# Reshaping a minibinder against globin-like protein 26

An arginine stood out on a helix of our target, globin-like protein 26 from Caenorhabditis elegans. Arginine offers a partner both a charged tip to pair with and a long stem to lean against, and our 71-residue minibinder began by using both. All the structures and outcomes I describe were computed predictions, and none was measured.

The target: GSSTSTPAPPPKKNKPEGRKADNQILNSYQKSIVRNAWRHMSQKGPSNCGSTITRRMMARKSTIGDILDRSTLDYHNLQIVEFLQKVMQSLDEPDKISKLCQEIGQKHAKYRRSKGMKIDYWDKLGEAITETIREYQGWKIHRESLRAATVLVSYVVDQLRFGYSRGLHVQGSRETKEDDEE

The starting binder: MSKREEILAILDEIEELVKTVKLPESERKEFNEFLKAARERLKNKGDRGLDFKLYLAKSYFEYIMKFAKAQ

A model of the two together, with the target as the first chain:
């Protein structure tokens, strides 16, 4: 008698209820997938994947290109690579990722007035990062790679947007309310 | 049709495909987890970030369609 239905084991770790300090956004397997993807992306030079991400952002919303000029573009590419490196180094520490993202998002609120940066910038960043991760994972799309990237990038974009919105409210919420509504 | 409604329609289509397409159990579980998370995020955060949410929904639809077309 071997007709026993053995359920597949849960993902590598089953989190007990109430462990907010251990609220991991990725399980250990998903972290390894994302780290491996990042290693492949960064092996072609950090500015290479950054330029791809920036180019994809501009293709998705042309006004992003109006914000960036030649010297700003190179800096933007480098800042994206440095940001992603910090995220990848902190996969075991989601609170550290959140703090980093919120600080960066808040810092960018000043560009609302000075450069016309809008909140949907973060959406275009998320789309570009996700698409680039999928491309560097190669010619075959692993569902697991798409899932891991989706979970991580959704968290990152949400935290960036939250920080940006807080920054807008601090600097002049009475004068720019429409921009938050879109 | 609003962007929120467009996303929900795509999620509904994915949900139907999960029920009708032959999928390995691990893939079926992952699609169902995506659907649950996507609906919860759409419900809890209003209309912010809808462009990215639409991109993700379309990406998952294209992915499940690979299973539908292959078999």
């Amino acid at each position: 008698g071997s007709s026993t239905s053995t359920p597949a084991p849960p993902p590598k770790k089953n989190k007990p209820e109430g462990r907010k300090a251990d609220n991991q956004i990725l399980n250990s397997y998903q972290k390894s997938i994302v780290r491996n993807a990042w290693r492949h992306m960064s092996q072609k030079g950090p500015s290479n994947c950054g330029s791809t991400i920036t180019r994809r952002m501009m293709a998705r919303k042309s006004t992003i290109g109006d914000i960036l000029d030649r010297s700003t573009l190179d800096y933007h590419n480098l800042q994206i690579v440095e940001f992603l490196q910090k995220v990848m180094q902190s996969l075991d520490e989601p609170d550290k990722i959140s703090k980093l993202c919120q600080e960066i998002g808040q810092k960018h609120a000043k560009y609302r007035r000075s450069k016309g940066m809008k909140i949907d910038y973060w959406d275009k960043l998320g789309e570009a990062i996700t698409e680039t991760i999928r491309e560097y994972q190669g010619w075959k799309i692993h569902r697991e790679s798409l899932r891991a990237a989706t979970v991580l990038v959704s968290y990152v974009v949400d935290q960036l947007r939250f920080g940006y919105s807080r920054g807008l409210h601090v600097q002049g919420s009475r004068e720019t309310k429409e921009d938050d509504e879109e | 049709m609003s962007k929120r409604e467009e996303i929900l329609a795509i999620l509904d289509e994915i949900e139907e495909l999960v029920k009708t397409v032959k999928l390995p159990e691990s893939e079926r579980k992952e699609f169902n987890e995506f659907l649950k998370a996507a609906r919860e995020r759409l419900k809890n955060k209003g209309d912010r970030g809808l462009d990215f949410k639409l991109y993700l929904a379309k990406s998952y639809f294209e992915y499940i369609m690979k299973f539908a077309k292959a078999q």

That arginine was target R143, salt-bridged to binder E27 and E30 on helix 2 and touching Y63 on helix 3. Also on helix 3, binder F52 nestled among target D123, G126, E127, V153 and S154.

Mutations always refer to the binder, and residues numbered above 71 belong to the target. Each design was built on and compared with the best so far, which I call the reference.

## 1. Positions 41 and 60

The sequence containing R to Y at position 41 and Y to W at position 60 was predicted to bind more loosely. On helix 2, R41 had paired with target D158, while Y60 on helix 3 rested against L146. Tyrosine cannot keep that salt bridge, but the design had no reliable placement, so I could not blame either mutation. Both were dropped.

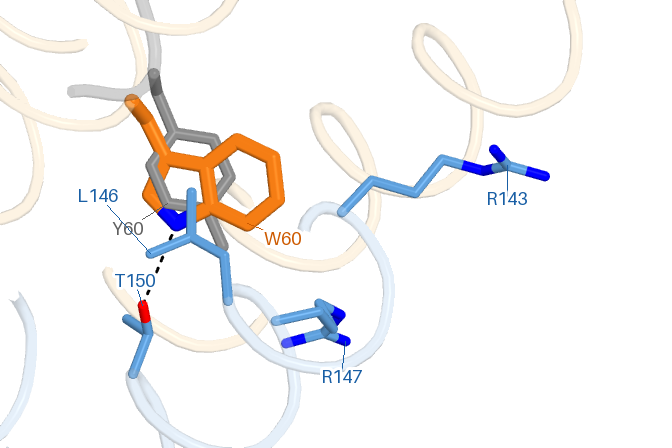
Y to W at position 60 near target R143, L146, R147 and T150, with the old side chain gray, the new one orange and target residues blue. In every panel, a dashed line is a polar contact in that particular model; the text follows the consensus of the predictions, so the two can differ.

## 2. Positions 41 and 63

Next came R to Y at position 41 with Y to M at position 63, and the predicted call was reduced binding. This again removed the charge facing D158, along with the ring lying against R143. Where the new side chains sat was uncertain, and the starting design remained the reference.

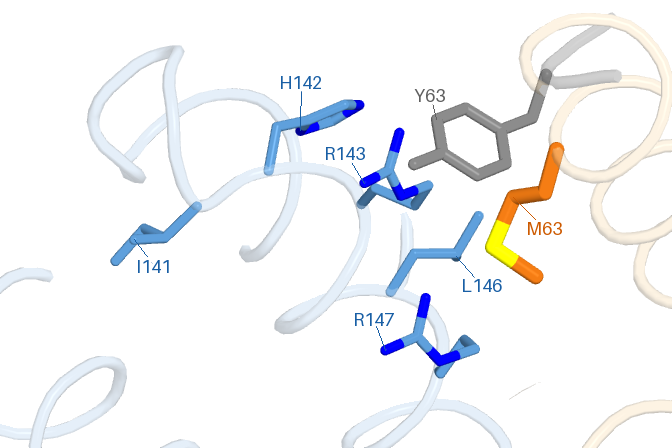
Y to M at position 63, with target R143, L146 and R147.

## 3. Positions 27 and 48

Put simply, E to R at position 27 and R to V at position 48 made the modelled binder stick far less tightly. E27 had paired with R143, and R48, in a loop, had leaned on R161. A positive charge facing target arginines may have been repelled, though there was no trustworthy arrangement to check. Neither mutation was kept.

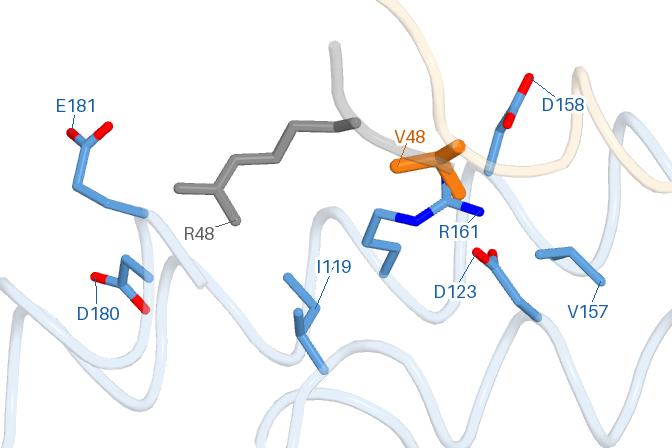
R to V at position 48, laid onto the earlier pose, with target I119, D158 and R161.

## 4. Positions 58, 63, 66 and 70

Following K to R at position 58, Y to M at position 63, K to E at position 66 and A to E at position 70, the target was predicted to be bound better than by the reference. Among these helix 3 residues, only M63 touched the target steadily, keeping R143 and adding L146. Elsewhere, binder Y55 gained a hydrogen bond to E131, and S59 lost its bond to R134.

Flexible methionine may have fitted well here, and the added negative charge may have suited this arginine-rich region. All four mutations entered the reference, with the credit undivided.

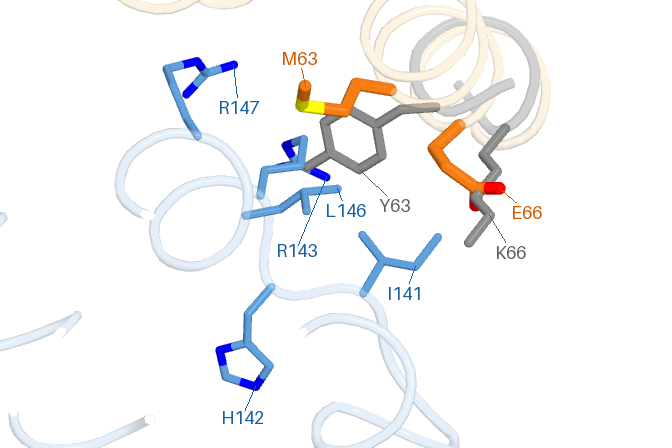
Y to M at position 63 and K to E at position 66, with target R143, L146 and R147.

## 5. Positions 3, 47, 51 and 56

For K to A at position 3, D to A at position 47, D to S at position 51 and L to F at position 56, the status was greatly diminished predicted affinity. K3 and D47 had no lasting target partners. D51, however, had bonded to D123 and K124, and L56 had rested on T150. Lost charge or added bulk could have hurt, but the design never settled convincingly and was discarded.

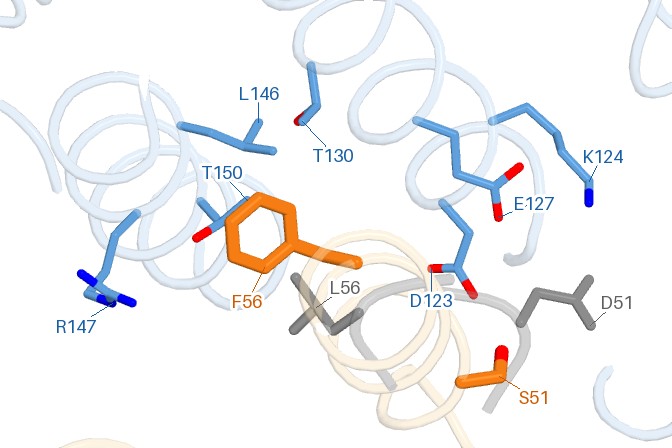
L to F at position 56 and D to S at position 51, laid onto the earlier pose, with target D123, K124 and T150.

## 6. Positions 30 and 50

If I had to sum up the prediction for E to D at position 30 and L to I at position 50 in a word, it would be worse. The shorter D30 stayed against R147 and added a salt bridge to it, while I50 grazed D123 just as leucine had. These contacts did not explain the decline, and the reference stood.

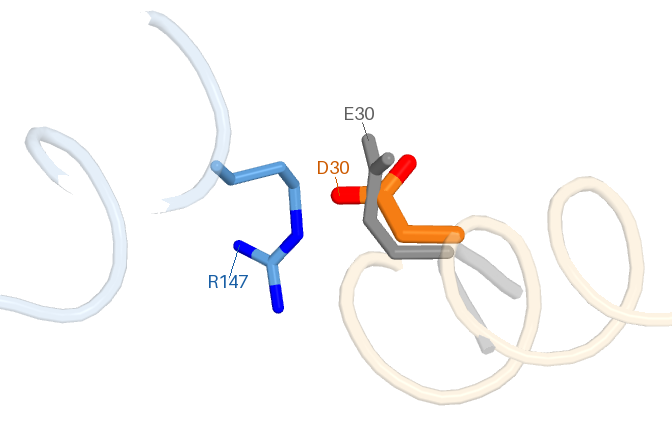
E to D at position 30, with target R147.

## 7. Position 31

The sequence containing F to Q at position 31 was predicted to bind with about unchanged tightness. Both the aromatic ring and the polar amide only brushed R147, which may be why the swap mattered little. The binder shifted, bringing its E27 and F34 against R147 while D51 lost contact with D123. The mutation was not carried forward.

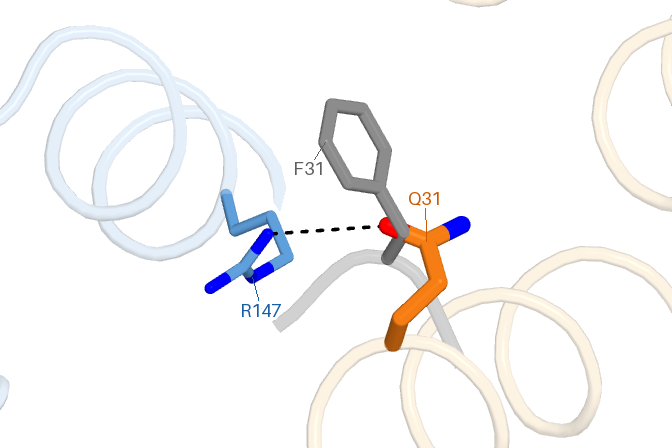
F to Q at position 31 beside target R147, with the old binder laid onto the new pose.

## 8. Position 59

Next came S to L at position 59, and the predicted call was enhanced binding. The small serine on helix 3 had scarcely reached R134, whereas leucine pressed against both R134 and L146. The binder also moved, settling its Y60 against R147 and T150.

This mutation came alone, so it earned the credit. My inference was that leucine filled a nonpolar gap between the arginine's stem and the target leucine. This became the reference.

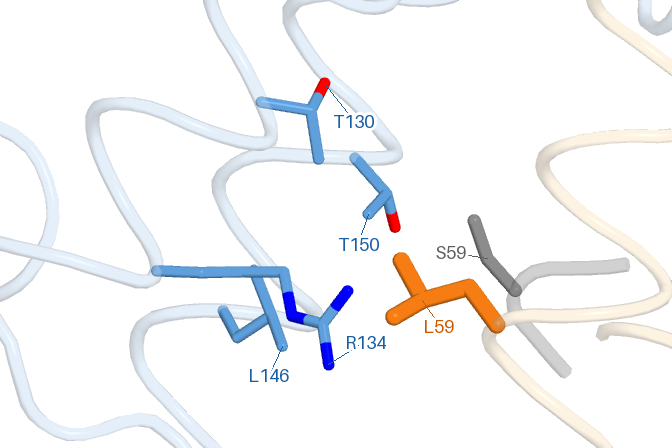
S to L at position 59, with target T130, R134, L146 and T150.

## 9. Positions 47 and 48

Put simply, D to N at position 47 and R to I at position 48 made the modelled binder stick far less tightly. In the loop, N47 now skimmed R161, and I48 met it more fully than arginine had. But the binder shifted, and although K53 gained bonds to S154 and D158, D51 lost its salt bridge with K124 and Y60 no longer rested on T150. Those losses may have outweighed the gains. Both mutations were dropped.

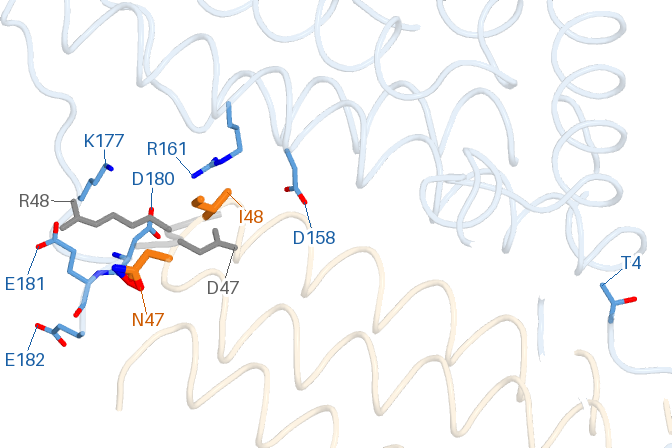
D to N at position 47 and R to I at position 48, with target D158 and R161.

## 10. Positions 41 and 48

Following R to Y at position 41 and R to E at position 48, the target was predicted to be bound better than by the reference. R41 had by now no steady partner, and Y41 hydrogen-bonded to R161. Like the arginine before it, E48 only grazed R161, though it also brushed I119 and S165. As the binder shifted, its E30 paired with R147.

Removing positive charges near R161 plausibly eased repulsion. Notice that in designs 1 and 2, the same tyrosine had replaced an arginine still paired with D158. Both mutations joined the reference.

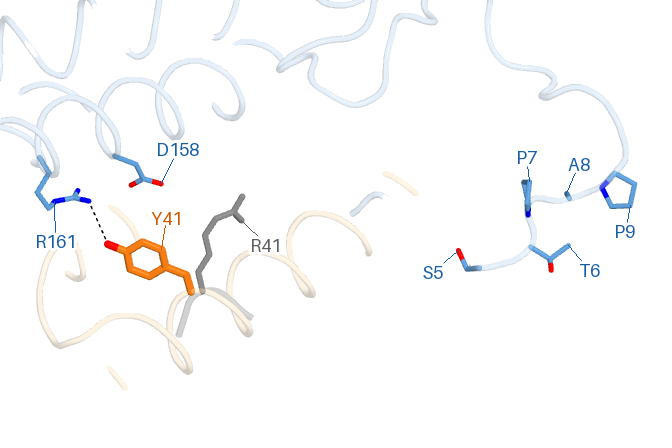
R to Y at position 41, with target D158 and R161.

## 11. Positions 63 and 67

For M to Y at position 63 and F to Y at position 67, the status was diminished predicted affinity. Position 63 kept R147 but traded W139 for L146, while either ring at position 67 lay against R143. Binder Y60 lost its packing against R147 and T150, so perhaps the stiffer Y63 disturbed its neighbor. The reference was unchanged.

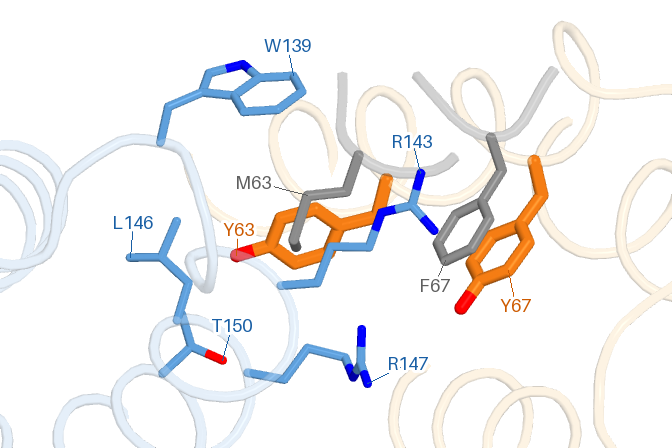
M to Y at position 63 and F to Y at position 67, with target W139, R143, L146 and R147.

## 12. Positions 41, 52, 59 and 63

If I had to sum up the prediction for Y to Q at position 41, F to N at position 52, L to F at position 59 and M to W at position 63, it would be far worse. A small amide replaced the ring seated among G126, V153 and V157, the tyrosine bonded to R161 disappeared, and bulky rings replaced the chains touching L146 and W139. Any of these could have hurt, and no dependable complex emerged. None was retained.

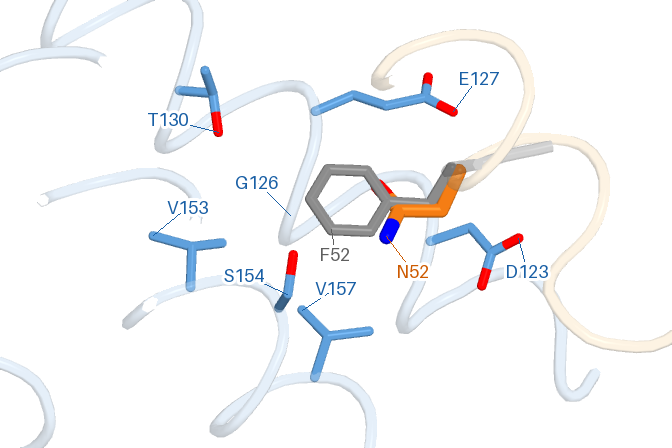
F to N at position 52, laid onto the earlier pose, with target D123, G126, V153 and V157.

## 13. Positions 26, 27, 56 and 70

The sequence containing S to V at position 26, E to K at position 27, L to F at position 56 and E to D at position 70 was predicted to bind far more loosely. S26 had no regular partner, but E27 had paired with R147, E70 with R143, and L56 had touched T150. Charge reversal at 27 and a ring at 56 echoed designs 3 and 5, although the uncertain placement left both merely suspects. The reference held.

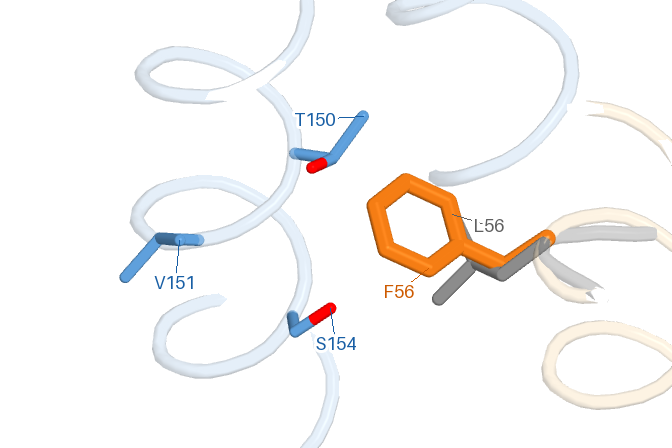
L to F at position 56, laid onto the earlier pose, with target T150, V151 and S154.

## 14. Positions 60 and 67

Next came Y to W at position 60 with F to T at position 67, and the predicted call was enhanced binding. W60 preserved tyrosine's contact with R147 and hydrogen bond to T150, while its packing moved from T150 to V151. T67 hydrogen-bonded to R143, where phenylalanine had simply leaned. Binder E27 and F31 also closed onto R147.

The broader ring and the small hydroxyl may each have helped, though tryptophan had been part of a loss in the different setting of design 1. Both entered the reference.

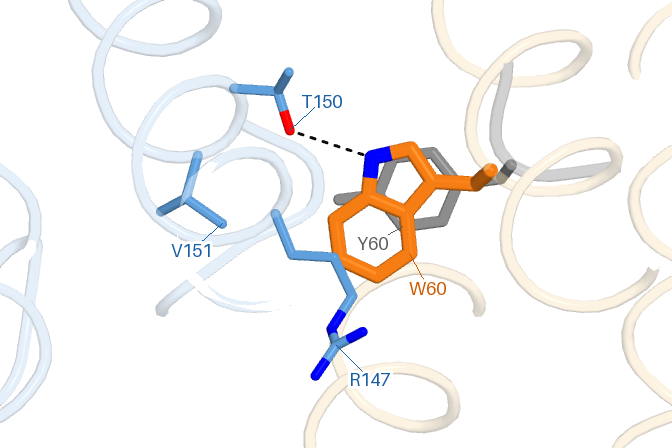
Y to W at position 60, with target R147, T150 and V151.

## 15. Positions 37 and 53

Put simply, A to N at position 37 and K to Y at position 53 made the modelled binder stick less tightly. Position 37 made no lasting contact either way. K53 had hydrogen-bonded to S154 and paired with D158, whereas tyrosine hardly reached D158. Losing those bonds seemed the likelier cause, and neither mutation was kept.

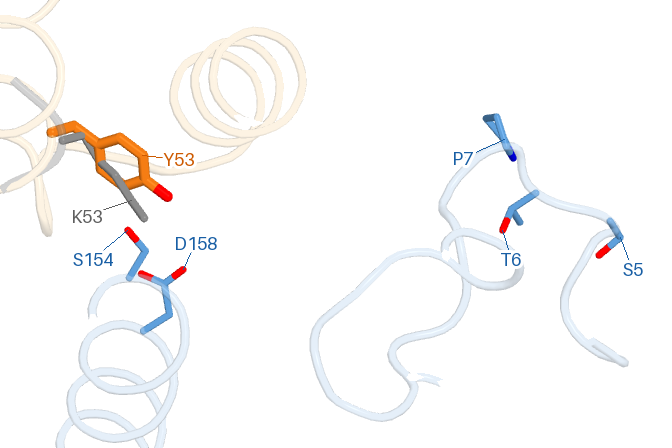
K to Y at position 53, with target S154 and D158.

## 16. Positions 56 and 63

Following L to Y at position 56 and M to Y at position 63, the target was predicted to be bound far worse than by the reference. Y56 stayed on T150 and added hydrogen bonds to T130 and the backbone of A149. However, M63 had fitted among W139, R143, L146 and R147, and Y63 only skimmed R143 and L146. The new bonds apparently could not repay the lost packing, and the design was set aside.

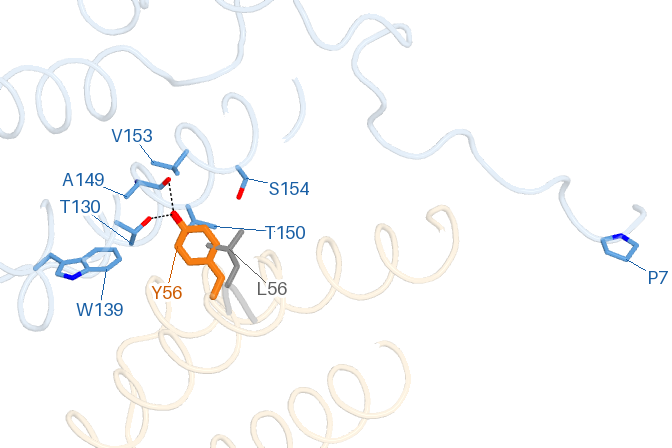
L to Y at position 56, with target T130, A149 and T150.

## 17. Positions 45, 51, 53 and 66

For K to N at position 45, D to Q at position 51, K to R at position 53 and E to W at position 66, the status was sharply diminished predicted affinity. Position 45 remained without a steady partner, and R53 preserved lysine's bonds. But Q51 lost the links to D123 and the salt bridge with K124, and W66 merely brushed W139, where glutamate had lain against K140 and R143. Binder E27 also let go of R147. Removing acids beside positive target residues was a plausible cause, and the reference stayed.

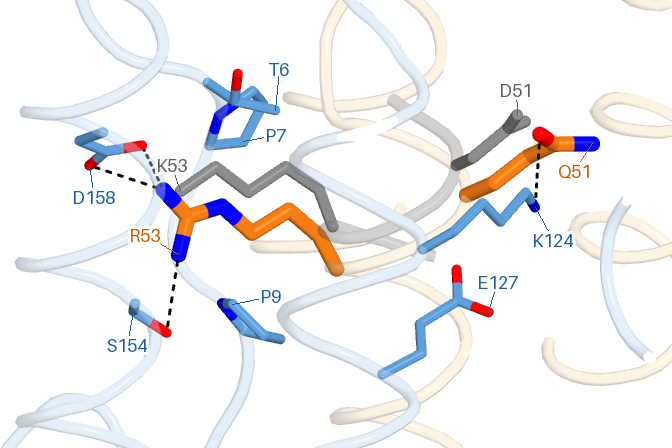
K to R at position 53 and D to Q at position 51, with target K124, E127, S154 and D158.

## What this target wanted

The best overall was design 14, predicted to bind far better than the start, with a confidently modelled interface. It combined the mutations of designs 4, 8, 10 and 14.

Its sequence: MSKREEILAILDEIEELVKTVKLPESERKEFNEFLKAAREYLKNKGDEGLDFKLYLARLWFEMIMETAKEQ

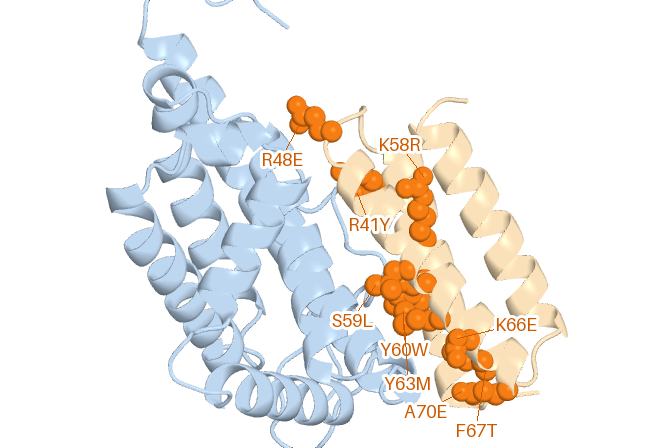
The whole final complex, with the target pale blue, the binder pale orange and side chains that differ from the start as orange spheres.

The predictions favored a largely nonpolar face on binder helix 3: aromatic rings at 52, 55 and 60, leucines at 56 and 59, and flexible methionine at 63. Only leucine at 59, against target R134 and L146, was shown to help on its own.

Around that face, they favored complementary charges: acids at 27 and 30 for target R147, at 51 for K124, at 62 for R134, and at 66 and 70 near R143, plus a positive side chain at 53 for D158. Hydroxyls at 41 and 67 supplied hydrogen bonds to R161 and R143.

They disfavored designs with a positive charge at 27, a neutral residue at 51 or 53, a ring at 56, or a ring restored at 63. Those mutations always came with others, so I would treat each as a caution whose individual cost remained unknown.